Biochemist: Our target is a GntR-type helix-turn-helix domain from a member of the Pseudomonadota, from a family of bacterial transcription regulators that bind DNA. The binder is a nanobody. Both chains are numbered sequentially from their first residue, so the nanobody numbers follow no antibody scheme.
Target sequence: MEGVSTQQIVEKVWLSIAERRLRPGVQLKEEKMAEIFDVSRARIRQALASLKREGLVDILPNRGAFVCKLLSGKPGMFSL
Starting nanobody: EVQLVESGGGLVQAGGSLRLSCVASGITLEGRIMAWYRQPPGNERDWVATIFKKRTAYADSVKGRFTVSRDNAKNTLYLQMNSLEPEDTATYYCWDQRSDIWGQGTLVTVSS

Structure prediction before any mutation:
């Protein structure tokens, strides 16, 4: 039986975002995800990088990874 | 100002079909996470379907019967509802994740 792949993690996170179980702005902690999926943190980082490339997650230096959130009512101008 | 306006609801017999529309203004729909929710009478708002780029996802209760899509030229989100059941009776809302704005809803009543 194969372990959990990077793509399987990506798909599970996508579904959680789609159902609004992971709300915009929620932090995705690498250690917790590694524990939940029973994989290395390196595998989690690969999944987060893929999610970032699709625009589903933001990765902020020294702050971590977050479900994408834009400022309500004023997109773009206040995204920083 | 961002506005979402749902339409297309009405009374339909079980087994029938409806197509709901959500017209957006003040935003461009393309490339956004957008969703349909429904609120049955006297109950909480339930997730129905989500679309993001080419990704779609559906609640188990509607999978295979409902299809979410968008028309970027018309800045409109659609929900095609087939094989409707009385349990699908609800007010249907569209939602834009980016702005966290909801429409005012459109009522769908499915009679047996």
């Amino acid at each position: 039986m194969e372990g959990v792949s990077t793509q399987q993690i990506v798909e599970k996170v996508w579904l959680s975002i789609a159902e609004r179980r992971l709300r915009p702005g929620v932090q995705l902690k690498e250690e917790k995800m590694a524990e939940i999926f029973d994989v290395s943190r390196a595998r989690i980082r690969q999944a987060l990088a893929s999610l970032k490339r699709e625009g589903l997650v933001d990765i902020l230096p020294n702050r971590g990874a977050f479900v994408c959130k834009l400022l309500s009512g004023k997109p773009g101008m206040f995204s920083l | 100002e961002v506005q979402l306006v749902e339409s297309g609801g009405g009374l339909v017999q079980a087994g029938g079909s409806l197509r709901l529309s959500c017209v957006a203004s003040g935003i461009t729909l393309e490339g956004r996470i957008m969703a349909w929710y429904r609120q049955p009478p006297g109950n909480e708002r339930d997730w129905v379907a989500t679309i993001f780029k080419k990704r779609t996802a559906y609640a188990d209760s509607v999978k295979g019967r409902f299809t979410v899509s968008r028309d970027n030229a018309k800045n409109t989100l659609y929900l095609q509802m087939n094989s409707l059941e009385p349990e699908d009776t609800a007010t249907y809302y569209c939602w834009d994740q980016r702005s966290d704005i909801w429409g005012q809803g459109t009522l769908v009543t499915v009679s047996s």
Where does the nanobody sit?

Structural biologist: It sits on a helical face of the target that includes Trp14, Ile17 and Ala18, bordered by Glu54 to Leu56 and by Leu71 and Ser72. Everything we say about structure and binding is computed, not measured. In the starting model, CDR2 does much of the work. The binder's Phe52 lies against target Trp14 and Leu56, its Arg55 forms salt bridges with Glu11 and Glu54, and its Thr50 hydrogen-bonds to the backbone of Ala18. Framework Trp47 also bonds to that backbone, while CDR3 reaches Arg20, Pro24 and Leu70.

Biochemist: The starting nanobody is the current lead. What does phenylalanine in place of Ile33, in CDR1, do?

Structural biologist: This mutant is much less likely to bind, by the model. Ile33 makes only slight contact with target Ile17 and Leu56, and with phenylalanine there the prediction no longer settles on a reliable complex. The contacts don't explain why. The lead stays.

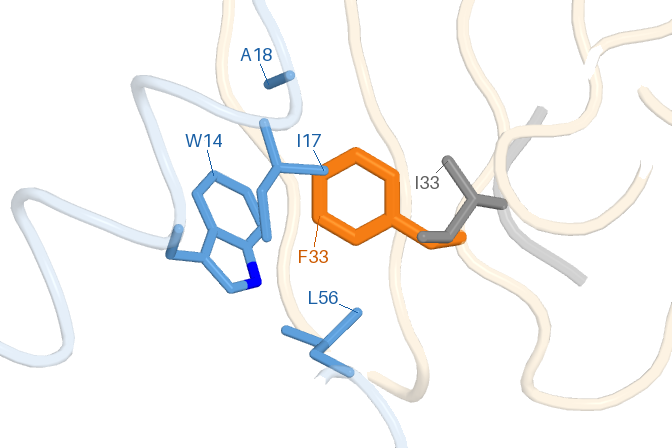
Phenylalanine in place of Ile33, near target Trp14, Ile17, Ala18 and Leu56, with the old side chain gray, the new one orange and the target blue. These views use one predicted model apiece and draw its polar contacts as dashes; the text goes by what most predictions agree on, which may be fewer bonds.

Biochemist: Next, a triple mutant: aspartate in place of Arg32 in CDR1, with leucine in place of Phe52 and isoleucine in place of Thr56 in CDR2.

Structural biologist: Together they are predicted to be severely damaging. Phe52 had lain against Trp14, Glu54, Gly55 and Leu56, Thr56 only grazed Trp14, and Arg32 had no lasting contact. No trustworthy interface replaces these. Losing an aromatic ring beside Trp14 may contribute, but the three mutations can't be separated. The lead is unchanged.

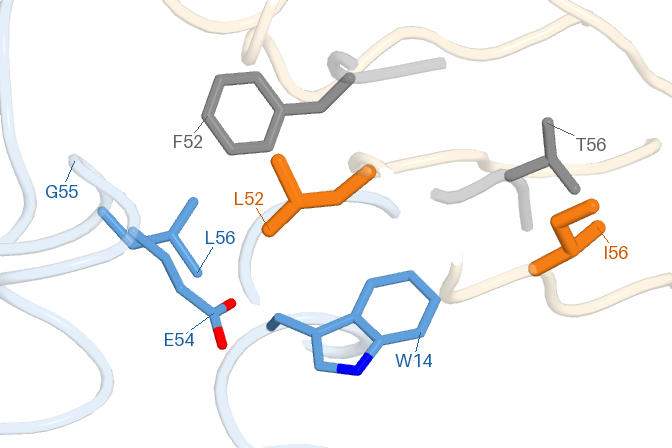
Leucine in place of Phe52 and isoleucine in place of Thr56, near target Trp14, Glu54, Gly55 and Leu56.

Biochemist: Staying in CDR2, what about glutamate in place of Lys53 with valine in place of Thr56?

Structural biologist: The pair is computed to be unfavorable. The lysine side chain hydrogen-bonds to the backbone of target Glu54, and glutamate makes no lasting contact. Valine keeps the light touch on Trp14. The likely problem is a negative charge placed near Glu54, though the valine isn't tested alone. We keep the lead.

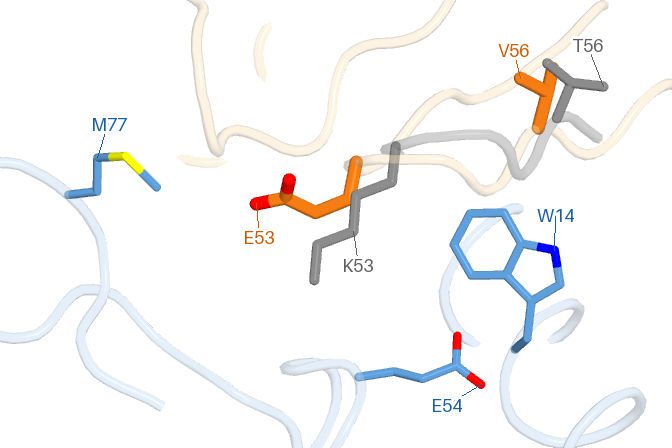
Glutamate in place of Lys53 and valine in place of Thr56, near target Trp14, Glu54 and Met77.

Biochemist: Now threonine in place of Ala57 in CDR2, plus lysine in place of both Arg98 and Ser99 in CDR3.

Structural biologist: This combination is predicted to destabilize the complex strongly. Ala57 had rested against Trp14 and Arg98 against Leu70, while Ser99 touched nothing consistently. The mutant has no dependable binding arrangement. One possible factor is the added positive charge near the target's Lys69, but no single mutation can be blamed. The lead stands.

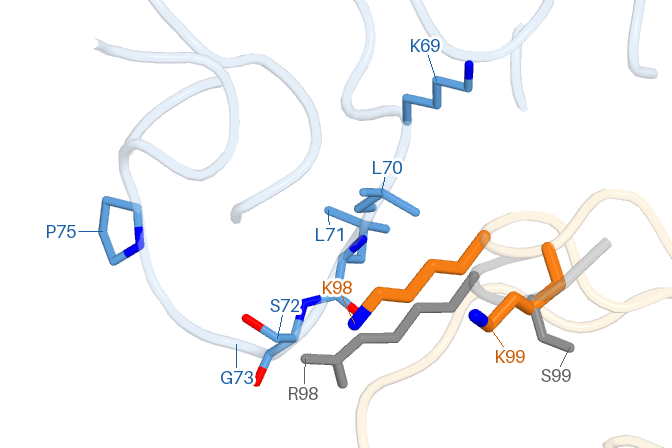
Lysine in place of Arg98 and of Ser99, near target Lys69, Leu70, Leu71, Ser72, Gly73 and Pro75.

Biochemist: And arginine in place of Lys53 together with glutamine in place of Arg98?

Structural biologist: This mutant is more likely to bind, by the model, and becomes the current lead. Arg53 keeps the side-chain hydrogen bond to the backbone of Glu54, and Gln98 still rests against Leu70. Elsewhere, the binder's Tyr37 gains contact with target Arg20 as Asp100 loses its salt bridge to it. Removing a positive charge near Lys69 and Lys74 may help, but the two mutations share any credit.

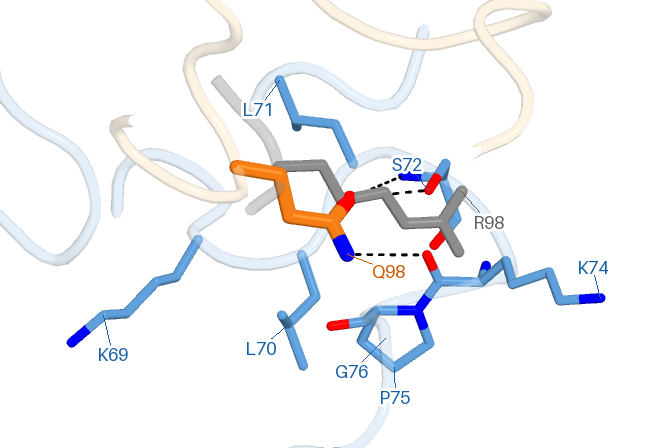
Glutamine in place of Arg98, near target Lys69 to Ser72 and Lys74 to Gly76.

Biochemist: On that lead, take isoleucine in place of Arg32, threonine in place of Ile33 and serine in place of Phe52.

Structural biologist: The trio is computed to be highly unfavorable. Ser52 keeps contact with Trp14 and hydrogen-bonds to it, but loses Glu54, Gly55 and Leu56. Thr33 grazes only Leu56, and residue 32 still has no lasting contact. The nanobody shifts, and both Trp47 and Thr50 lose their bonds to the Ala18 backbone. New contacts from Arg53 and Gln97 don't compensate. Shrinking the greasy surface probably hurts, though the shares are unknown. The lead remains.

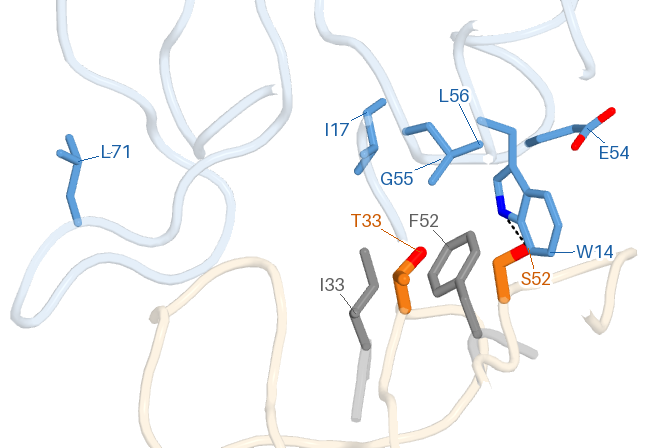
Serine in place of Phe52 and threonine in place of Ile33, near target Trp14, Ile17, Glu54, Gly55, Leu56 and Leu71.

Biochemist: What of glycine in place of Arg32, histidine in place of Thr50 and methionine in place of Phe52?

Structural biologist: That set is predicted to be very damaging, with no reliable complex. At stake are Thr50's hydrogen bond to the Ala18 backbone and Phe52's broad contact with Trp14 and the Glu54 to Leu56 stretch. Methionine is greasy but not aromatic, and histidine is bulkier than threonine. Either could matter, and the model can't say which. The lead is kept.

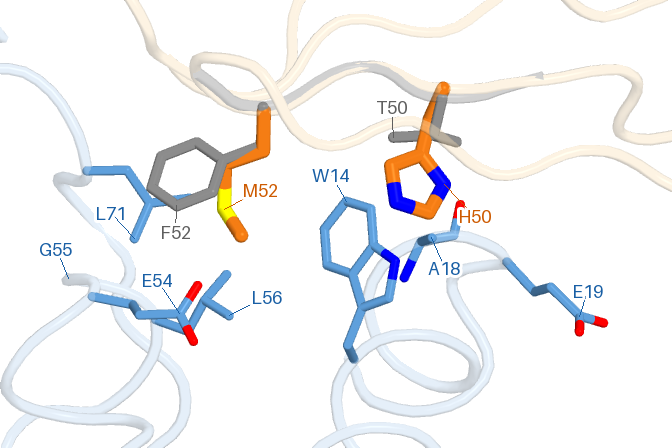
Methionine in place of Phe52 and histidine in place of Thr50, laid onto the earlier design's pose, near target Trp14, Ala18, Glu19 and Glu54 to Leu56.

Biochemist: A single mutation in CDR1, then: aspartate in place of Glu30?

Structural biologist: It is predicted to be tolerated, with essentially no change in binding. Neither side chain has a lasting contact with the target, and both carry a negative charge, so little difference is expected. With no gain, the mutation isn't carried forward.

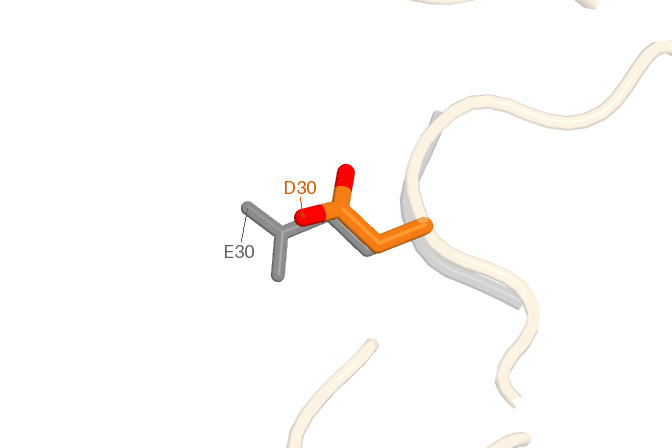
Aspartate in place of Glu30, with no target residue close enough to be drawn.

Biochemist: Back to CDR2, with asparagine in place of Arg53 and lysine in place of Arg55.

Structural biologist: The double mutant is far less likely to bind, by the model. Arg53 holds the backbone of Glu54, while Arg55 forms salt bridges with Glu11 and Glu54 and lies along Trp14. The mutant yields no dependable complex in which to see replacements. Asparagine is shorter and uncharged, which may weaken the hold near Glu54. Lysine keeps the charge at 55, so its part is unclear. The lead stays put.

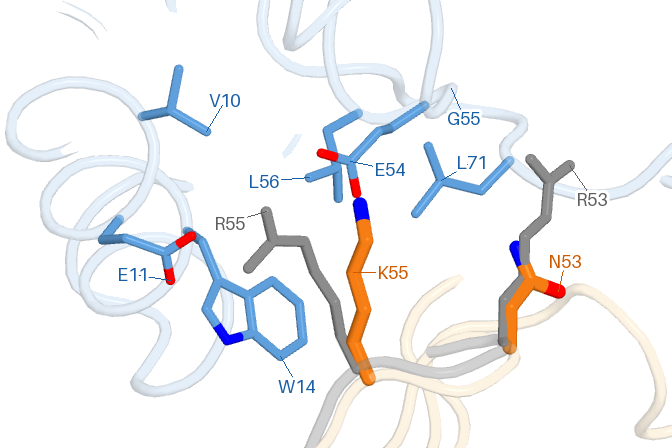
Lysine in place of Arg55 and asparagine in place of Arg53, laid onto the earlier design's pose, near target Glu11, Trp14, Glu54 and Gly55.

Biochemist: How about isoleucine in place of Thr50 with tyrosine in place of Phe52?

Structural biologist: This pair is predicted to destabilize the complex badly. Thr50 bonds through its side chain to the Ala18 backbone, and isoleucine can't form such a bond. Tyrosine keeps the ring at 52 but adds a polar group among Trp14, Gly55 and Leu56. The missing bond is a plausible cause, but no confident interface emerges to test it. The lead holds.

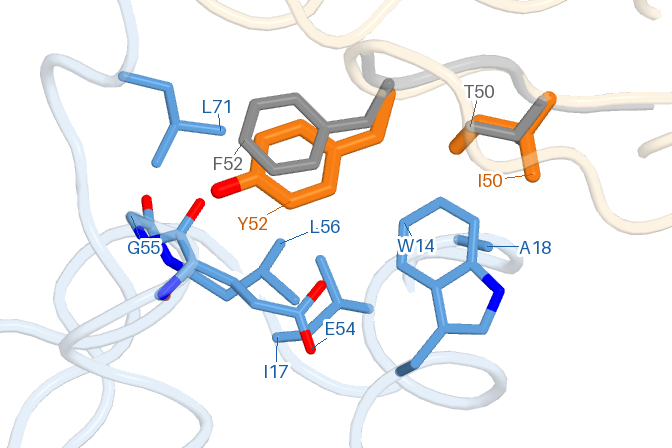
Tyrosine in place of Phe52 and isoleucine in place of Thr50, laid onto the earlier design's pose, near target Trp14, Ala18, Glu54 and Leu56.

Biochemist: Arginine in place of Ile33, on its own?

Structural biologist: It is computed to be strongly unfavorable. Ile33 lightly touches Ile17, Leu56 and Leu71. Arg33 merely grazes Cys68, and the nanobody moves. A new hydrogen bond from Thr56's backbone to Trp14 isn't enough to compensate. The likely reason is that a charged side chain suits this greasy patch poorly. The lead is retained.

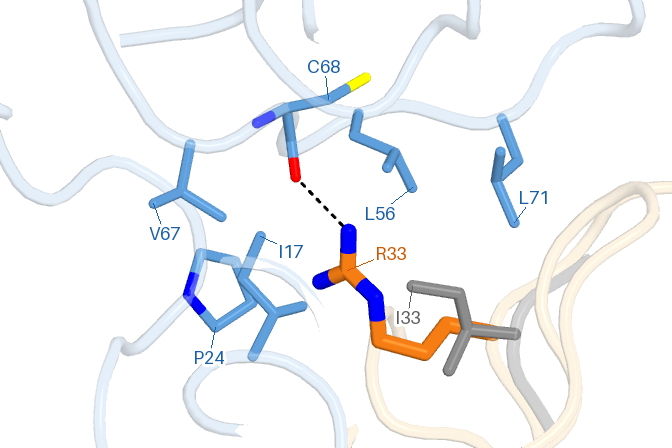
Arginine in place of Ile33, near target Ile17, Pro24, Leu56, Val67, Cys68 and Leu71.

Biochemist: Now three at once: isoleucine in place of Leu29 and phenylalanine in place of Ile33 in CDR1, with glutamate in place of Gln97 in CDR3.

Structural biologist: Together they are predicted to be advantageous, and this mutant becomes the current lead. Phe33 now lies against Ile17, Ala18 and Leu71, where isoleucine only brushed the surface. Glu97 trades contact with Pro24 for a salt bridge to Arg20, a sensible match of opposite charges. The nanobody shifts, Thr56's backbone bonds to Trp14, and Tyr37 leaves Arg20. Residue 29 touches nothing lasting either way. The gain belongs to the set, especially as phenylalanine alone fared badly on the starting design.

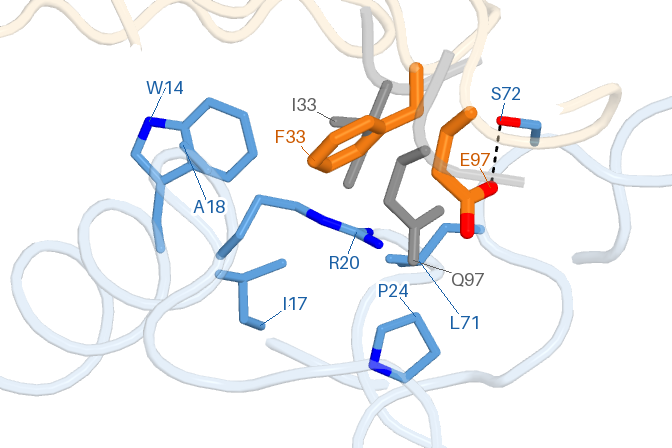
Phenylalanine in place of Ile33 and glutamate in place of Gln97, near target Trp14, Ile17, Ala18, Arg20, Pro24, Leu71 and Ser72.

Biochemist: With that lead, what does lysine in place of Ala57 do?

Structural biologist: It is predicted to be highly damaging. Lys57 still contacts Trp14, as alanine did, but the nanobody shifts. Trp47 and Thr50 lose their bonds to the Ala18 backbone, and new contacts from Phe33 and Tyr37 don't make up for them. A long, charged side chain is probably hard to accommodate where a small one sat. The lead doesn't change.

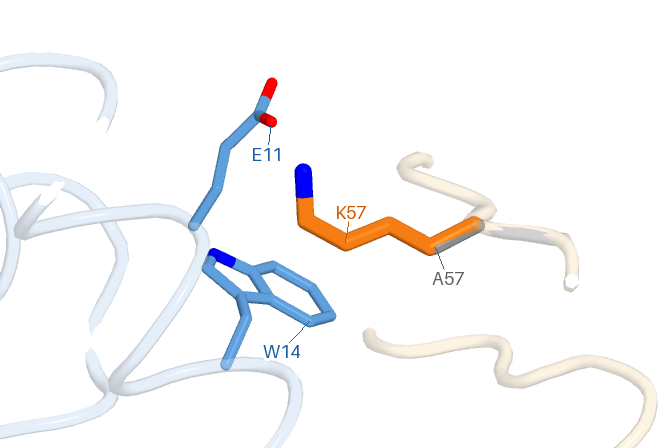
Lysine in place of Ala57, with the old binder laid onto the new pose, near target Glu11 and Trp14.

Biochemist: Glycine in place of Gln98, in CDR3?

Structural biologist: This mutation is predicted to stabilize the complex, and it gives us a new current lead. Gln98 only skimmed Ser72 and Lys74. Gly98 hydrogen-bonds to Ser72 through its own backbone, and the binder's Arg32 now touches Ser72 too. Removing the side chain probably allows a closer approach. As the only mutation here, it earns the credit.

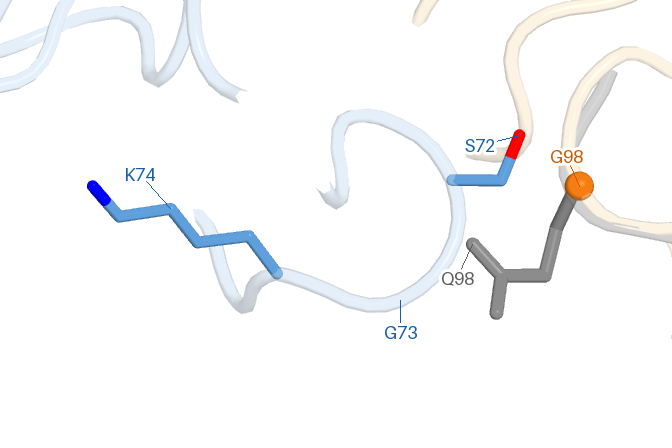
Glycine in place of Gln98, near target Ser72, Gly73 and Lys74.

Biochemist: Suppose we put tyrosine in place of Phe33 and glutamine back in place of Gly98?

Structural biologist: The pair is less likely to bind, by the model. Tyr33 bonds to the Ile17 backbone and touches Trp14 and Leu71, but Phe33's contact with Ala18 and its backbone bond to Ser72 are gone. Gln98 reaches Leu70 and gives up glycine's bond to Ser72. Thr50 also loses its bond to the Ala18 backbone. Restoring glutamine probably accounts for some of the loss, given the previous mutant, but tyrosine's share is unknown. We stay with the lead.

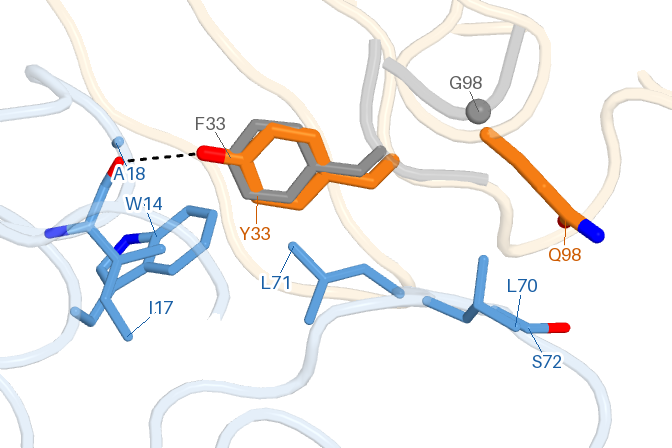
Tyrosine in place of Phe33 and glutamine in place of Gly98, near target Trp14, Ile17, Ala18 and Leu70 to Ser72.

Biochemist: Glutamate in place of Phe33, alone?

Structural biologist: It is computed to be very unfavorable. Glu33 barely reaches Ile17, where phenylalanine had covered Ile17, Ala18 and Leu71. The nanobody shifts, Arg32 leaves Ser72, and Phe52 loses Gly55 and Leu71. Putting a charge against a greasy surface is the likely fault. The lead survives.

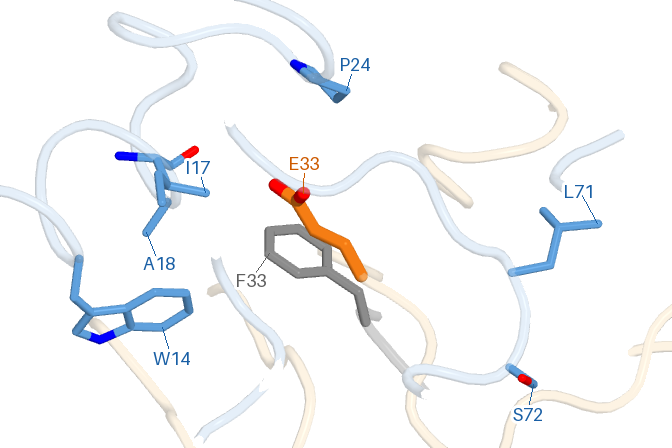
Glutamate in place of Phe33, near target Trp14, Ile17, Ala18, Pro24, Leu71 and Ser72.

Biochemist: Finally, arginine in place of Thr50, glutamine in place of Arg53 and leucine in place of Ala57?

Structural biologist: The triple mutant is predicted to destabilize the complex severely. Thr50 bonds to the Ala18 backbone, Arg53 to the backbones of Glu54 and Lys74, and Ala57 rests on Trp14. No reliable arrangement takes their place. Bulkier side chains at 50 and 57 may crowd the surface, but the mutations can't be separated. The lead is final.

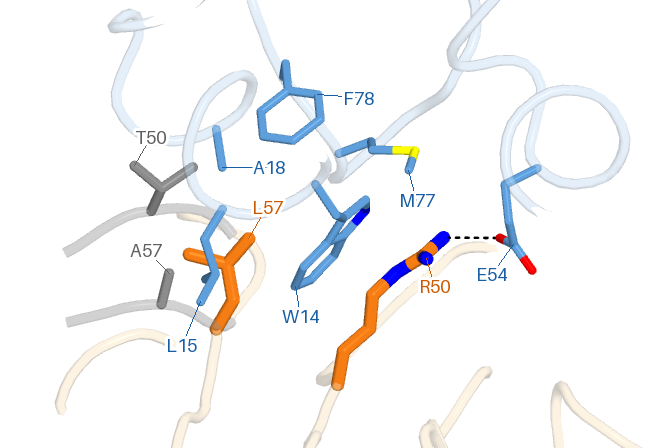
Leucine in place of Ala57 and arginine in place of Thr50, near target Trp14, Leu15, Ala18, Glu54, Met77 and Phe78.

Biochemist: So which design is the overall best?

Structural biologist: The one with glycine at 98. Relative to the start, it carries isoleucine at 29, phenylalanine at 33, arginine at 53, glutamate at 97 and glycine at 98. It is predicted to be far more likely to bind than the starting nanobody, with a confidently modelled interface. In this final model, Glu97 hydrogen-bonds to Ser72.
Final nanobody: EVQLVESGGGLVQAGGSLRLSCVASGITIEGRFMAWYRQPPGNERDWVATIFRKRTAYADSVKGRFTVSRDNAKNTLYLQMNSLEPEDTATYYCWDEGSDIWGQGTLVTVSS

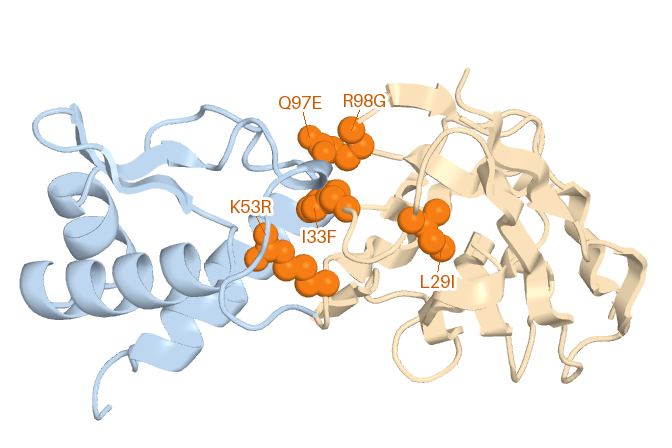
The whole final complex, with the target pale blue, the binder pale orange and the side chains that differ from the start shown as orange spheres.

Biochemist: What does this target want from a binder?

Structural biologist: The predictions favor a greasy, aromatic center. Phe52 covers Trp14, Gly55, Leu56 and Leu71, and every mutant that replaced it did much worse, though always with other mutations. Phe33 suits Ile17, Ala18 and Leu71 in the final setting, but not alone in the starting one. Arginine or glutamate at 33 is strongly disfavored.

Around that center, they favor a small residue at 50 that can bond to the Ala18 backbone, as threonine does, alongside Trp47. They also favor positive charge facing Glu11 and Glu54: arginine at 55, and lysine or arginine at 53. The evidence at 50, 53 and 55 comes from combined mutations, so it is suggestive only. Alanine fits at 57 against Trp14, where lysine alone is very damaging.

Near Ser72, the predictions favor glycine at 98 over glutamine. Glutamate at 97 looks useful near Arg20 and Ser72, though it was never tested alone. What to avoid, then, is charge in the greasy center, bulk at 57 and a negative charge near Glu54.